The target is a PilZ domain-containing protein from Pseudomonas.

Target sequence: MGQLDQQYSEKRDFIRMTVDAEVTATARGQRIQATCHDLSGNGIQLRAKCDWALGEKVEVHLPSHSQELADYNAMTEVVRVEELPDGYRILGLSVIRP

Starting minibinder sequence: HSKKKLAKEPVSIVIFFRVFRLIQRIIYIINNEKGDKDYEDKVKEISKEVEKIIKKNGYTVDVVERNILKRISDEDRDEVKEAFAEVYKYIPQ

Modelled complex:
Amino acid sequence: MGQLDQQYSEKRDFIRMTVDAEVTATARGQRIQATCHDLSGNGIQLRAKCDWALGEKVEVHLPSHSQELADYNAMTEVVRVEELPDGYRILGLSVIRP
Amino acid sequence: HSKKKLAKEPVSIVIFFRVFRLIQRIIYIINNEKGDKDYEDKVKEISKEVEKIIKKNGYTVDVVERNILKRISDEDRDEVKEAFAEVYKYIPQ
């Protein structure tokens, strides 16, 4: 079964793409503008002026600016927080699947 | 028909991300299914979807590839380039 171990060790990681784009992030009815640093199929990293903490549910909305393409929307959970000066935080978000 | 981008609007990163998700599927197929009988059919179908998204949004494949490659780590660039090389086999330049 060594073949299965090799396949499992490789293949579910999503490569992160740096986006540096403005998004709308919403938690507990608070809607803010934030910067999305990077994005993958299972993760989002945001920089935002906020007090959101581990476990917070955050909806992220990135407009497509295109009639041909739906906006990107994801429901996420905060799994990592790094505090920055002036009330900013870097949030590691895990994308929730239904 | 009409240009979908009218004014100098922000670059739509969603297009690059949607294409990138398809590229990551091609990477998986290259790494895990290259010997399968349906390998070429799978890669071709995904490549045509990549082309469709890119063209409908007013881009060319080479522009999208360049934008994706500059946004990923050096360690991942060779795999992504290989996936785009597969895409080029199945679309008109």
């Amino acid at each position: 079964m060594g073949q299965l171990d090799q396949q499992y060790s490789e293949k579910r990681d999503f490569i992160r793409m740096t986006v540096d784009a403005e998004v709308t992030a919403t938690a507990r009815g608070q809607r803010i503008q934030a910067t999305c640093h990077d994005l993958s199929g299972n993760g989002i990293q945001l920089r935002a002026k906020c007090d959101w903490a581990l476990g917070e549910k955050v909806e992220v909305h990135l407009p497509s600016h295109s009639q041909e393409l739906a906006d990107y929307n994801a429901m996420t959970e905060v799994v990592r927080v790094e505090e920055l000066p002036d009330g900013y935080r870097i949030l590691g978000l895990s994308v929730i699947r239904p | 028909h009409s240009k979908k981008k009218l004014a100098k609007e922000p670059v739509s990163i969603v297009i690059f991300f949607r294409v990138f998700r398809l590229i990551q599927r091609i990477i998986y197929i290259i790494n895990n299914e290259k010997g399968d009988k349906d390998y070429e059919d799978k890669v071709k179908e995904i490549s045509k979807e990549v082309e469709k998204i890119i063209k409908k949004n007013g881009y060319t494949v080479d522009v999208v590839e360049r934008n994706i490659l500059k946004r990923i780590s050096d360690e991942d660039r060779d795999e992504v380039k290989e996936a785009f090389a597969e895409v080029y086999k199945y679309i008109p330049q």

Every structure and every effect on binding described here is computed, not measured.

Trial 1 makes F17V, R21T and Q24D in the binder's first helix. Think of the set as a predicted upgrade to binding. V17 keeps the phenylalanine's contacts with target M17, L39 and Y72 but gives up S40. T21 leaves target G41 and only grazes Y72, and D24 drops the hydrogen bond to the backbone of target I15. Elsewhere some contacts lapse, but binder I68 now meets target M17, and binder E79 and V80 meet target I15. Smaller side chains may let the later helices settle closer, though no single mutation can take the credit. This variant becomes the current lead.

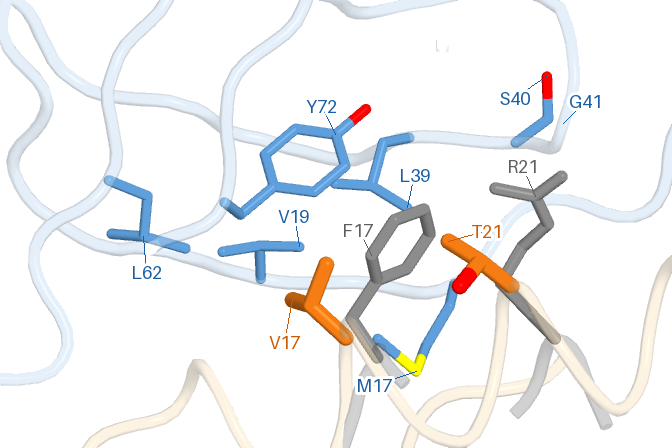
F17V and R21T near target M17, L39, G41 and Y72, with old side chains gray, new ones orange and target residues blue. Each close-up shows one of several predicted models, with close polar atoms joined by dashes; a bond that most other predictions lack is treated as absent in the text.

Trial 2 concerns N31R in the first helix and K81R and Y88R in the fourth: predicted binding holds. R31 gains a hydrogen bond to the backbone of target D13, while the other positions stay out of contact. The new bond brings no clear benefit, perhaps because tethering a flexible arginine has its own cost. The mutations are not kept.

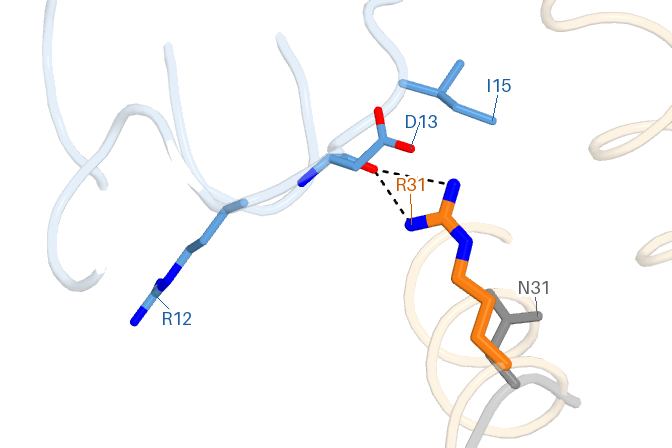
N31R beside target R12, D13 and I15.

In trial 3, R18H in the first helix with I68F and R71Y in the third is expected to weaken binding greatly. Y71 keeps the backbone-to-backbone hydrogen bond with target T18 but loses the arginine's additional bonds to the backbone of T18 and V19. F68 still touches target M17, while binder V17 loses it, and binder I72 and E79 lose target I15. H18 gains a bond to the backbone of target A70. The missing arginine and the bulkier residue at 68 are both plausible causes. The current lead stands.

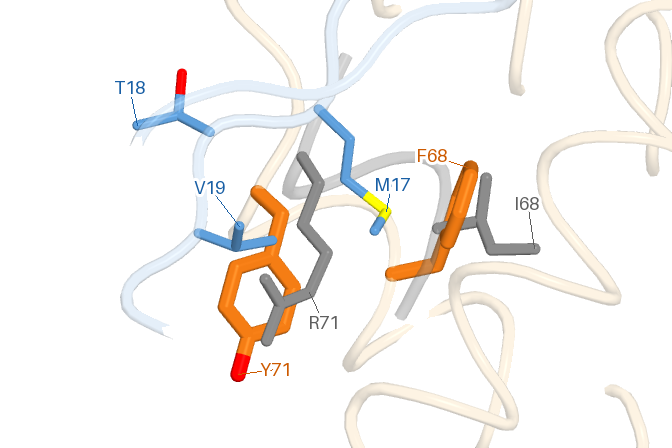
R71Y and I68F beside target M17, T18 and V19.

Carrying N32H, the modelled complex of trial 4 appears about as stable as the current lead. Neither side chain at this first-helix position makes lasting contact with the target, which probably explains the indifference. The binder keeps N32.

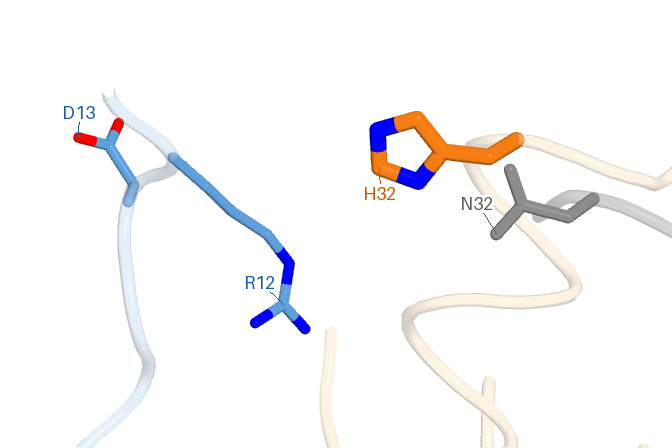
N32H with target R12 and D13.

In trial 5, S2N leaves an about equally good binder in the prediction. The position lies in the N-terminal loop and engages the target in neither form. Binder D24 and R25 pick up contacts with target Y8, without evident benefit, and the mutation is set aside.

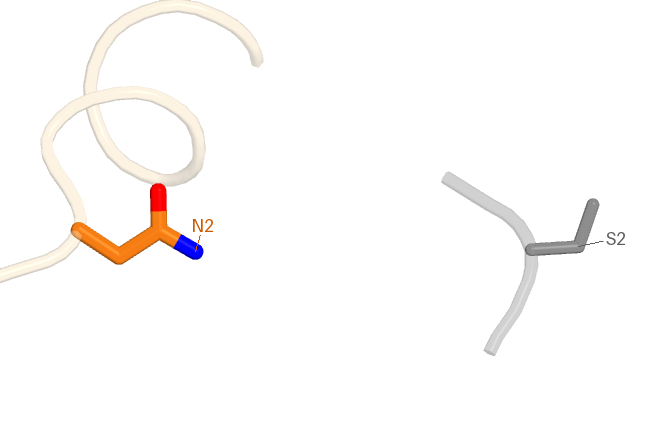
S2N, with the old binder laid onto the new pose and no target residue close enough to draw.

The trial 6 variant, R18H alone, is predicted to preserve affinity. Where the arginine only brushes target L69, A70 and D71, histidine rests against L69 and Y72 and hydrogen-bonds to the A70 backbone. Binder I13 loses target L62, which may offset the gain. R18H is not adopted, but it seems unlikely to have caused the drop in trial 3 by itself.

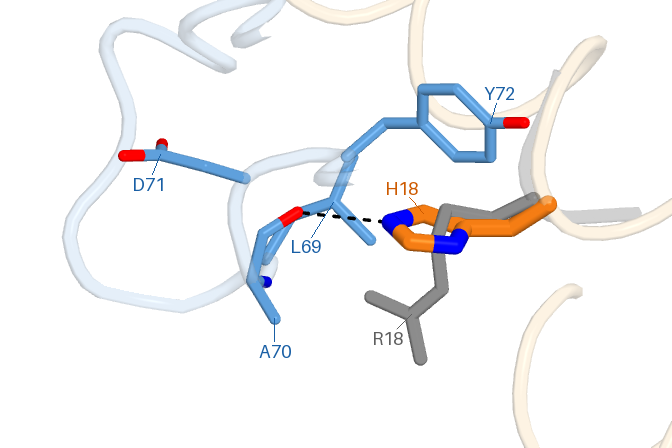
R18H beside target L69, A70, D71 and Y72.

Trial 7 combines F16L and V17L in the first helix with I72P in the loop after the third. Think of these as a severe downgrade to predicted binding. The variant cannot be placed reliably on the target, so its contacts are unknown. In the current lead, V17 sits against target M17, L39 and Y72, and I72 against target I15 and M17. Proline could distort the loop, or leucine could crowd position 17, but the effects cannot be separated. None is kept.

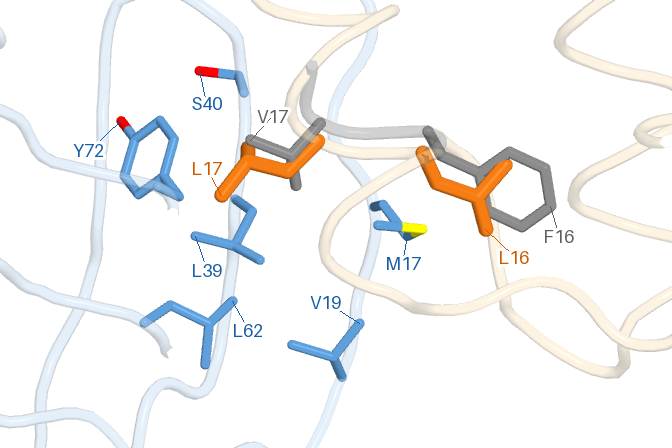
V17L and F16L with target M17, V19, L39, L62 and Y72.

Trial 8 brings I15A and R18L in the first helix together with I68F: computed binding worsens sharply. Binder position 15 skims target L69 both before and after, and L18 gains packing against target L69 and Y72. F68 stays on target M17, but binder V17 again loses that methionine. The echo of trial 3 suggests that a ring at 68 disturbs the fit there, although I68F is not isolated. The current lead is unchanged.

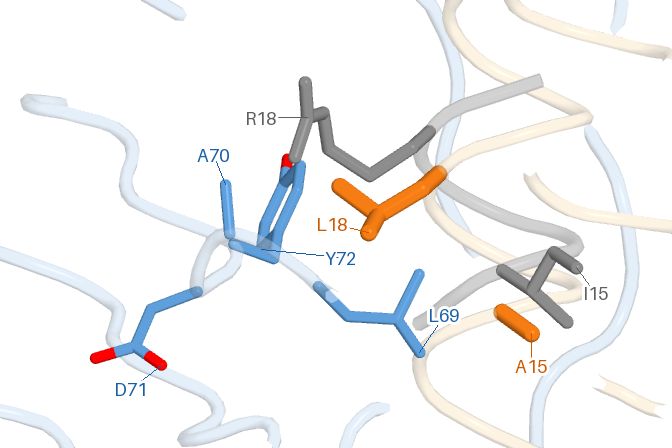
R18L and I15A beside target L69, A70, D71 and Y72.

In trial 9, V17I, I53F and E79D are together expected to weaken binding. I17 trades target M17 for V19 while keeping L39 and Y72. F53, in the second helix, makes fuller contact with target L69, and the shorter D79, in the fourth, scarcely reaches target I15. Poorer coverage of target M17 and I15 may outweigh the added packing. All three are dropped.

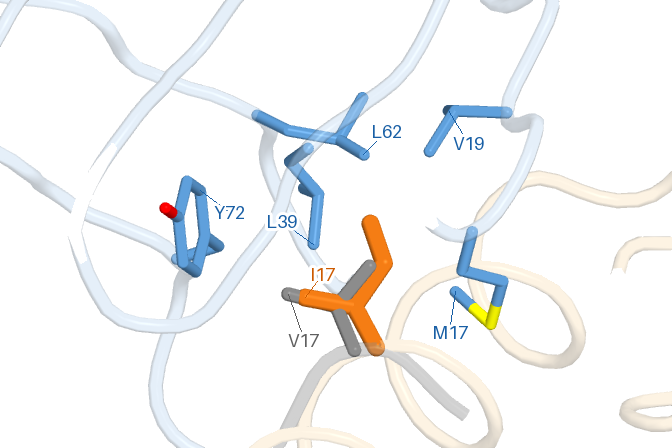
V17I among target M17, V19, L39, L62 and Y72.

With D24N, I53Y and R71L, the modelled complex of trial 10 appears far less stable than the current lead. N24 settles against target G41 and Y53 against target L69. L71 retains contact with target M17 and the backbone pairing with T18, but a hydrocarbon side chain cannot replace the arginine's hydrogen bonds to the T18 and V19 backbone. Binder V17 also comes off target M17. Either loss could contribute, and the variant is discarded.

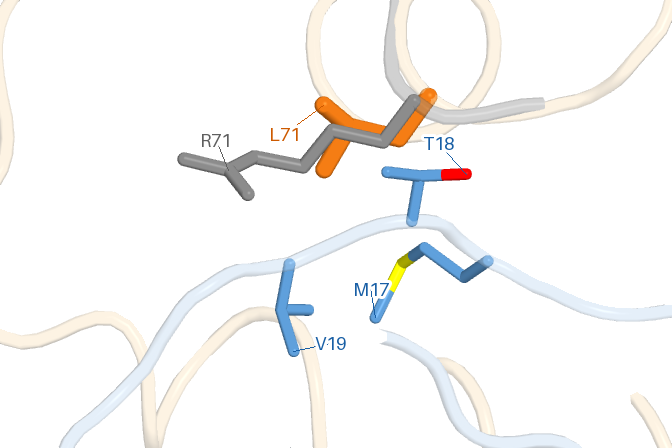
R71L beside target M17, T18 and V19.

In trial 11, D24S, R71Y and I72L leave a much weaker binder by prediction. No dependable bound arrangement emerges, so new contacts cannot explain the result. Replacing binder R71 again accompanies a large loss, though changing I72, which covers target I15 and M17, may matter too. The current lead stays.

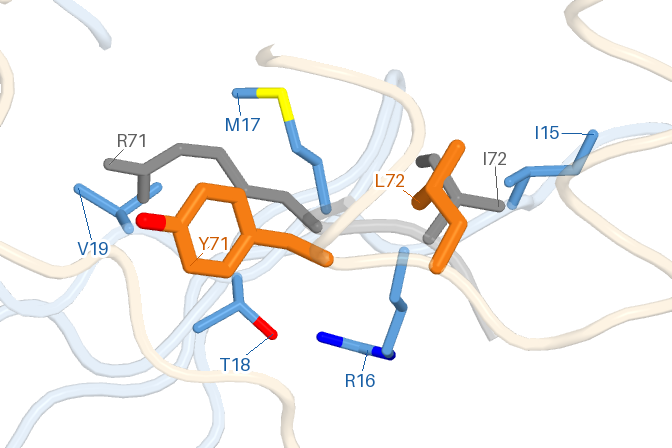
R71Y and I72L, with the variant laid onto the earlier design's pose, beside target I15 through V19.

The trial 12 variant, T21L, is predicted to enhance affinity. Threonine at this first-helix position hardly reaches target Y72, whereas leucine packs against it. A longer, nonpolar side chain suits an aromatic neighbour, and better burial of the tyrosine is the likely reason. Since the mutation comes alone, the gain is its own, and it joins the current lead.

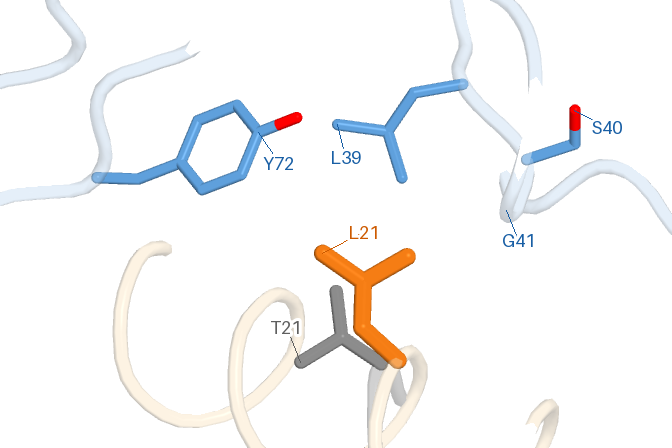
T21L beside target L39, S40, G41 and Y72.

Trial 13 applies S2N to this new lead. Think of it as neutral for predicted binding. As before, neither serine nor asparagine in this loop holds any contact with the target, and the binder keeps S2.

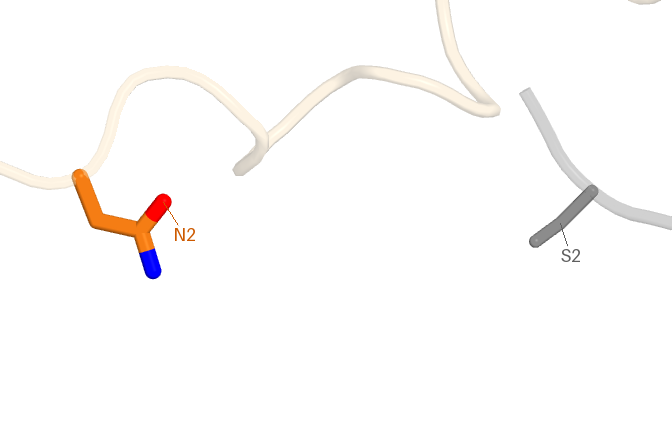
S2N, with the old binder overlaid on the new pose and no target residue near enough to show.

Trial 14 isolates D24N: predicted binding worsens. Aspartate lightly touches target G41, and asparagine lightly touches target I15, S40 and G41, while binder F20 gains target R16. These contacts do not explain the decline. The two side chains are similar in size, so the lost negative charge may matter, though no salt bridge is seen. D24 stays.

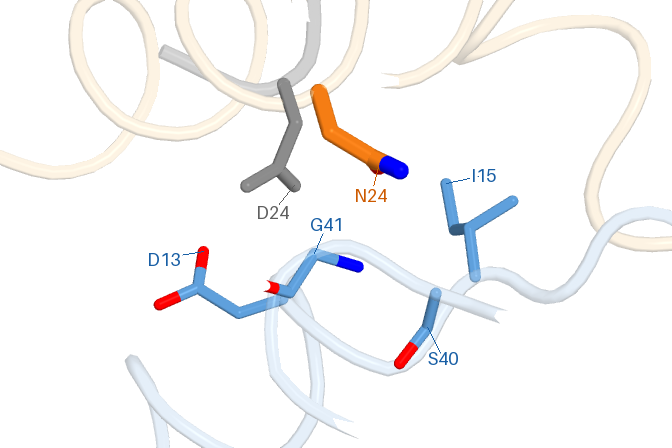
D24N with target D13, I15, S40 and G41.

In trial 15, K4N, R18H and D76Y are expected to leave binding about as it is. Position 4, in the N-terminal loop, remains out of contact. H18 again meets target L69 and bonds to the A70 backbone, and Y76 in the fourth helix lies against target I15 as the aspartate does. Binder F16 gains target M17, but binder F20 and V80 lose target L39 and I15 respectively. The changes may simply cancel, and none is carried forward.

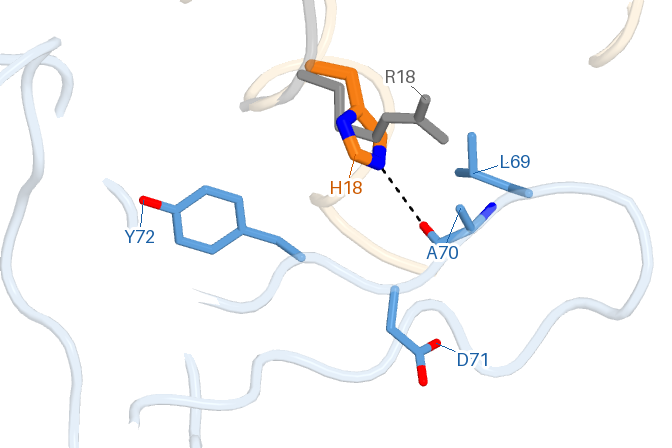
R18H near target L69, A70, D71 and Y72.

Carrying D24N, I68V and E79I, the modelled complex of trial 16 appears less stable than the current lead. V68 still contacts target M17, and I79 still contacts target I15. N24 makes only glancing contacts, and binder F20 again picks up target R16. D24N is unfavorable alone and could account for the result, leaving the other two mutations unresolved. The set is not kept.

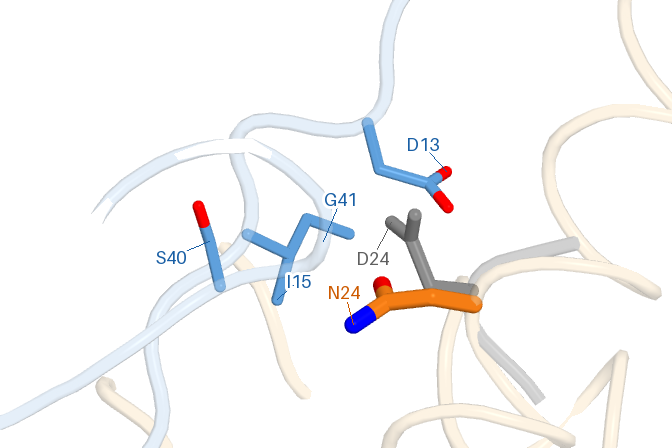
D24N near target D13, I15, S40 and G41.

The best design is that of trial 12, which carries F17V, R21L and Q24D relative to the start. It is predicted to bind far better than the starting minibinder, with a confidently modelled interface.

Final sequence: HSKKKLAKEPVSIVIFVRVFLLIDRIIYIINNEKGDKDYEDKVKEISKEVEKIIKKNGYTVDVVERNILKRISDEDRDEVKEAFAEVYKYIPQ

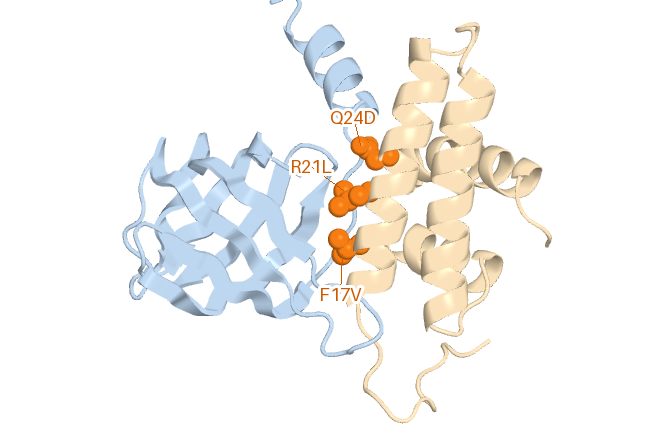
The whole final complex, with the target pale blue, the binder pale orange and the side chains changed by F17V, R21L and Q24D as orange spheres.

The predictions favor a closely fitted nonpolar face on the binder's first helix: I13 and V14 on target L62, a compact V17 among target M17, L39 and Y72, F20 across target I15, M17 and L39, and a leucine at 21 to reach target Y72. Binder I68 and I72 add aliphatic cover for target M17, while binder I72, D76, E79 and V80 gather around target I15. Among polar residues, the favored design keeps S12 bonded to the backbone of target S64, R71 bonded to the backbone of target T18 and V19, and aspartate rather than asparagine at 24.

The predictions argue against replacing binder R71 or I72, putting phenylalanine at 68, or pulling binder position 17 off target M17, although all of these warnings come from combined mutations. Extra contacts near target L69 and A70, and mutations away from the interface, show no clear predicted benefit.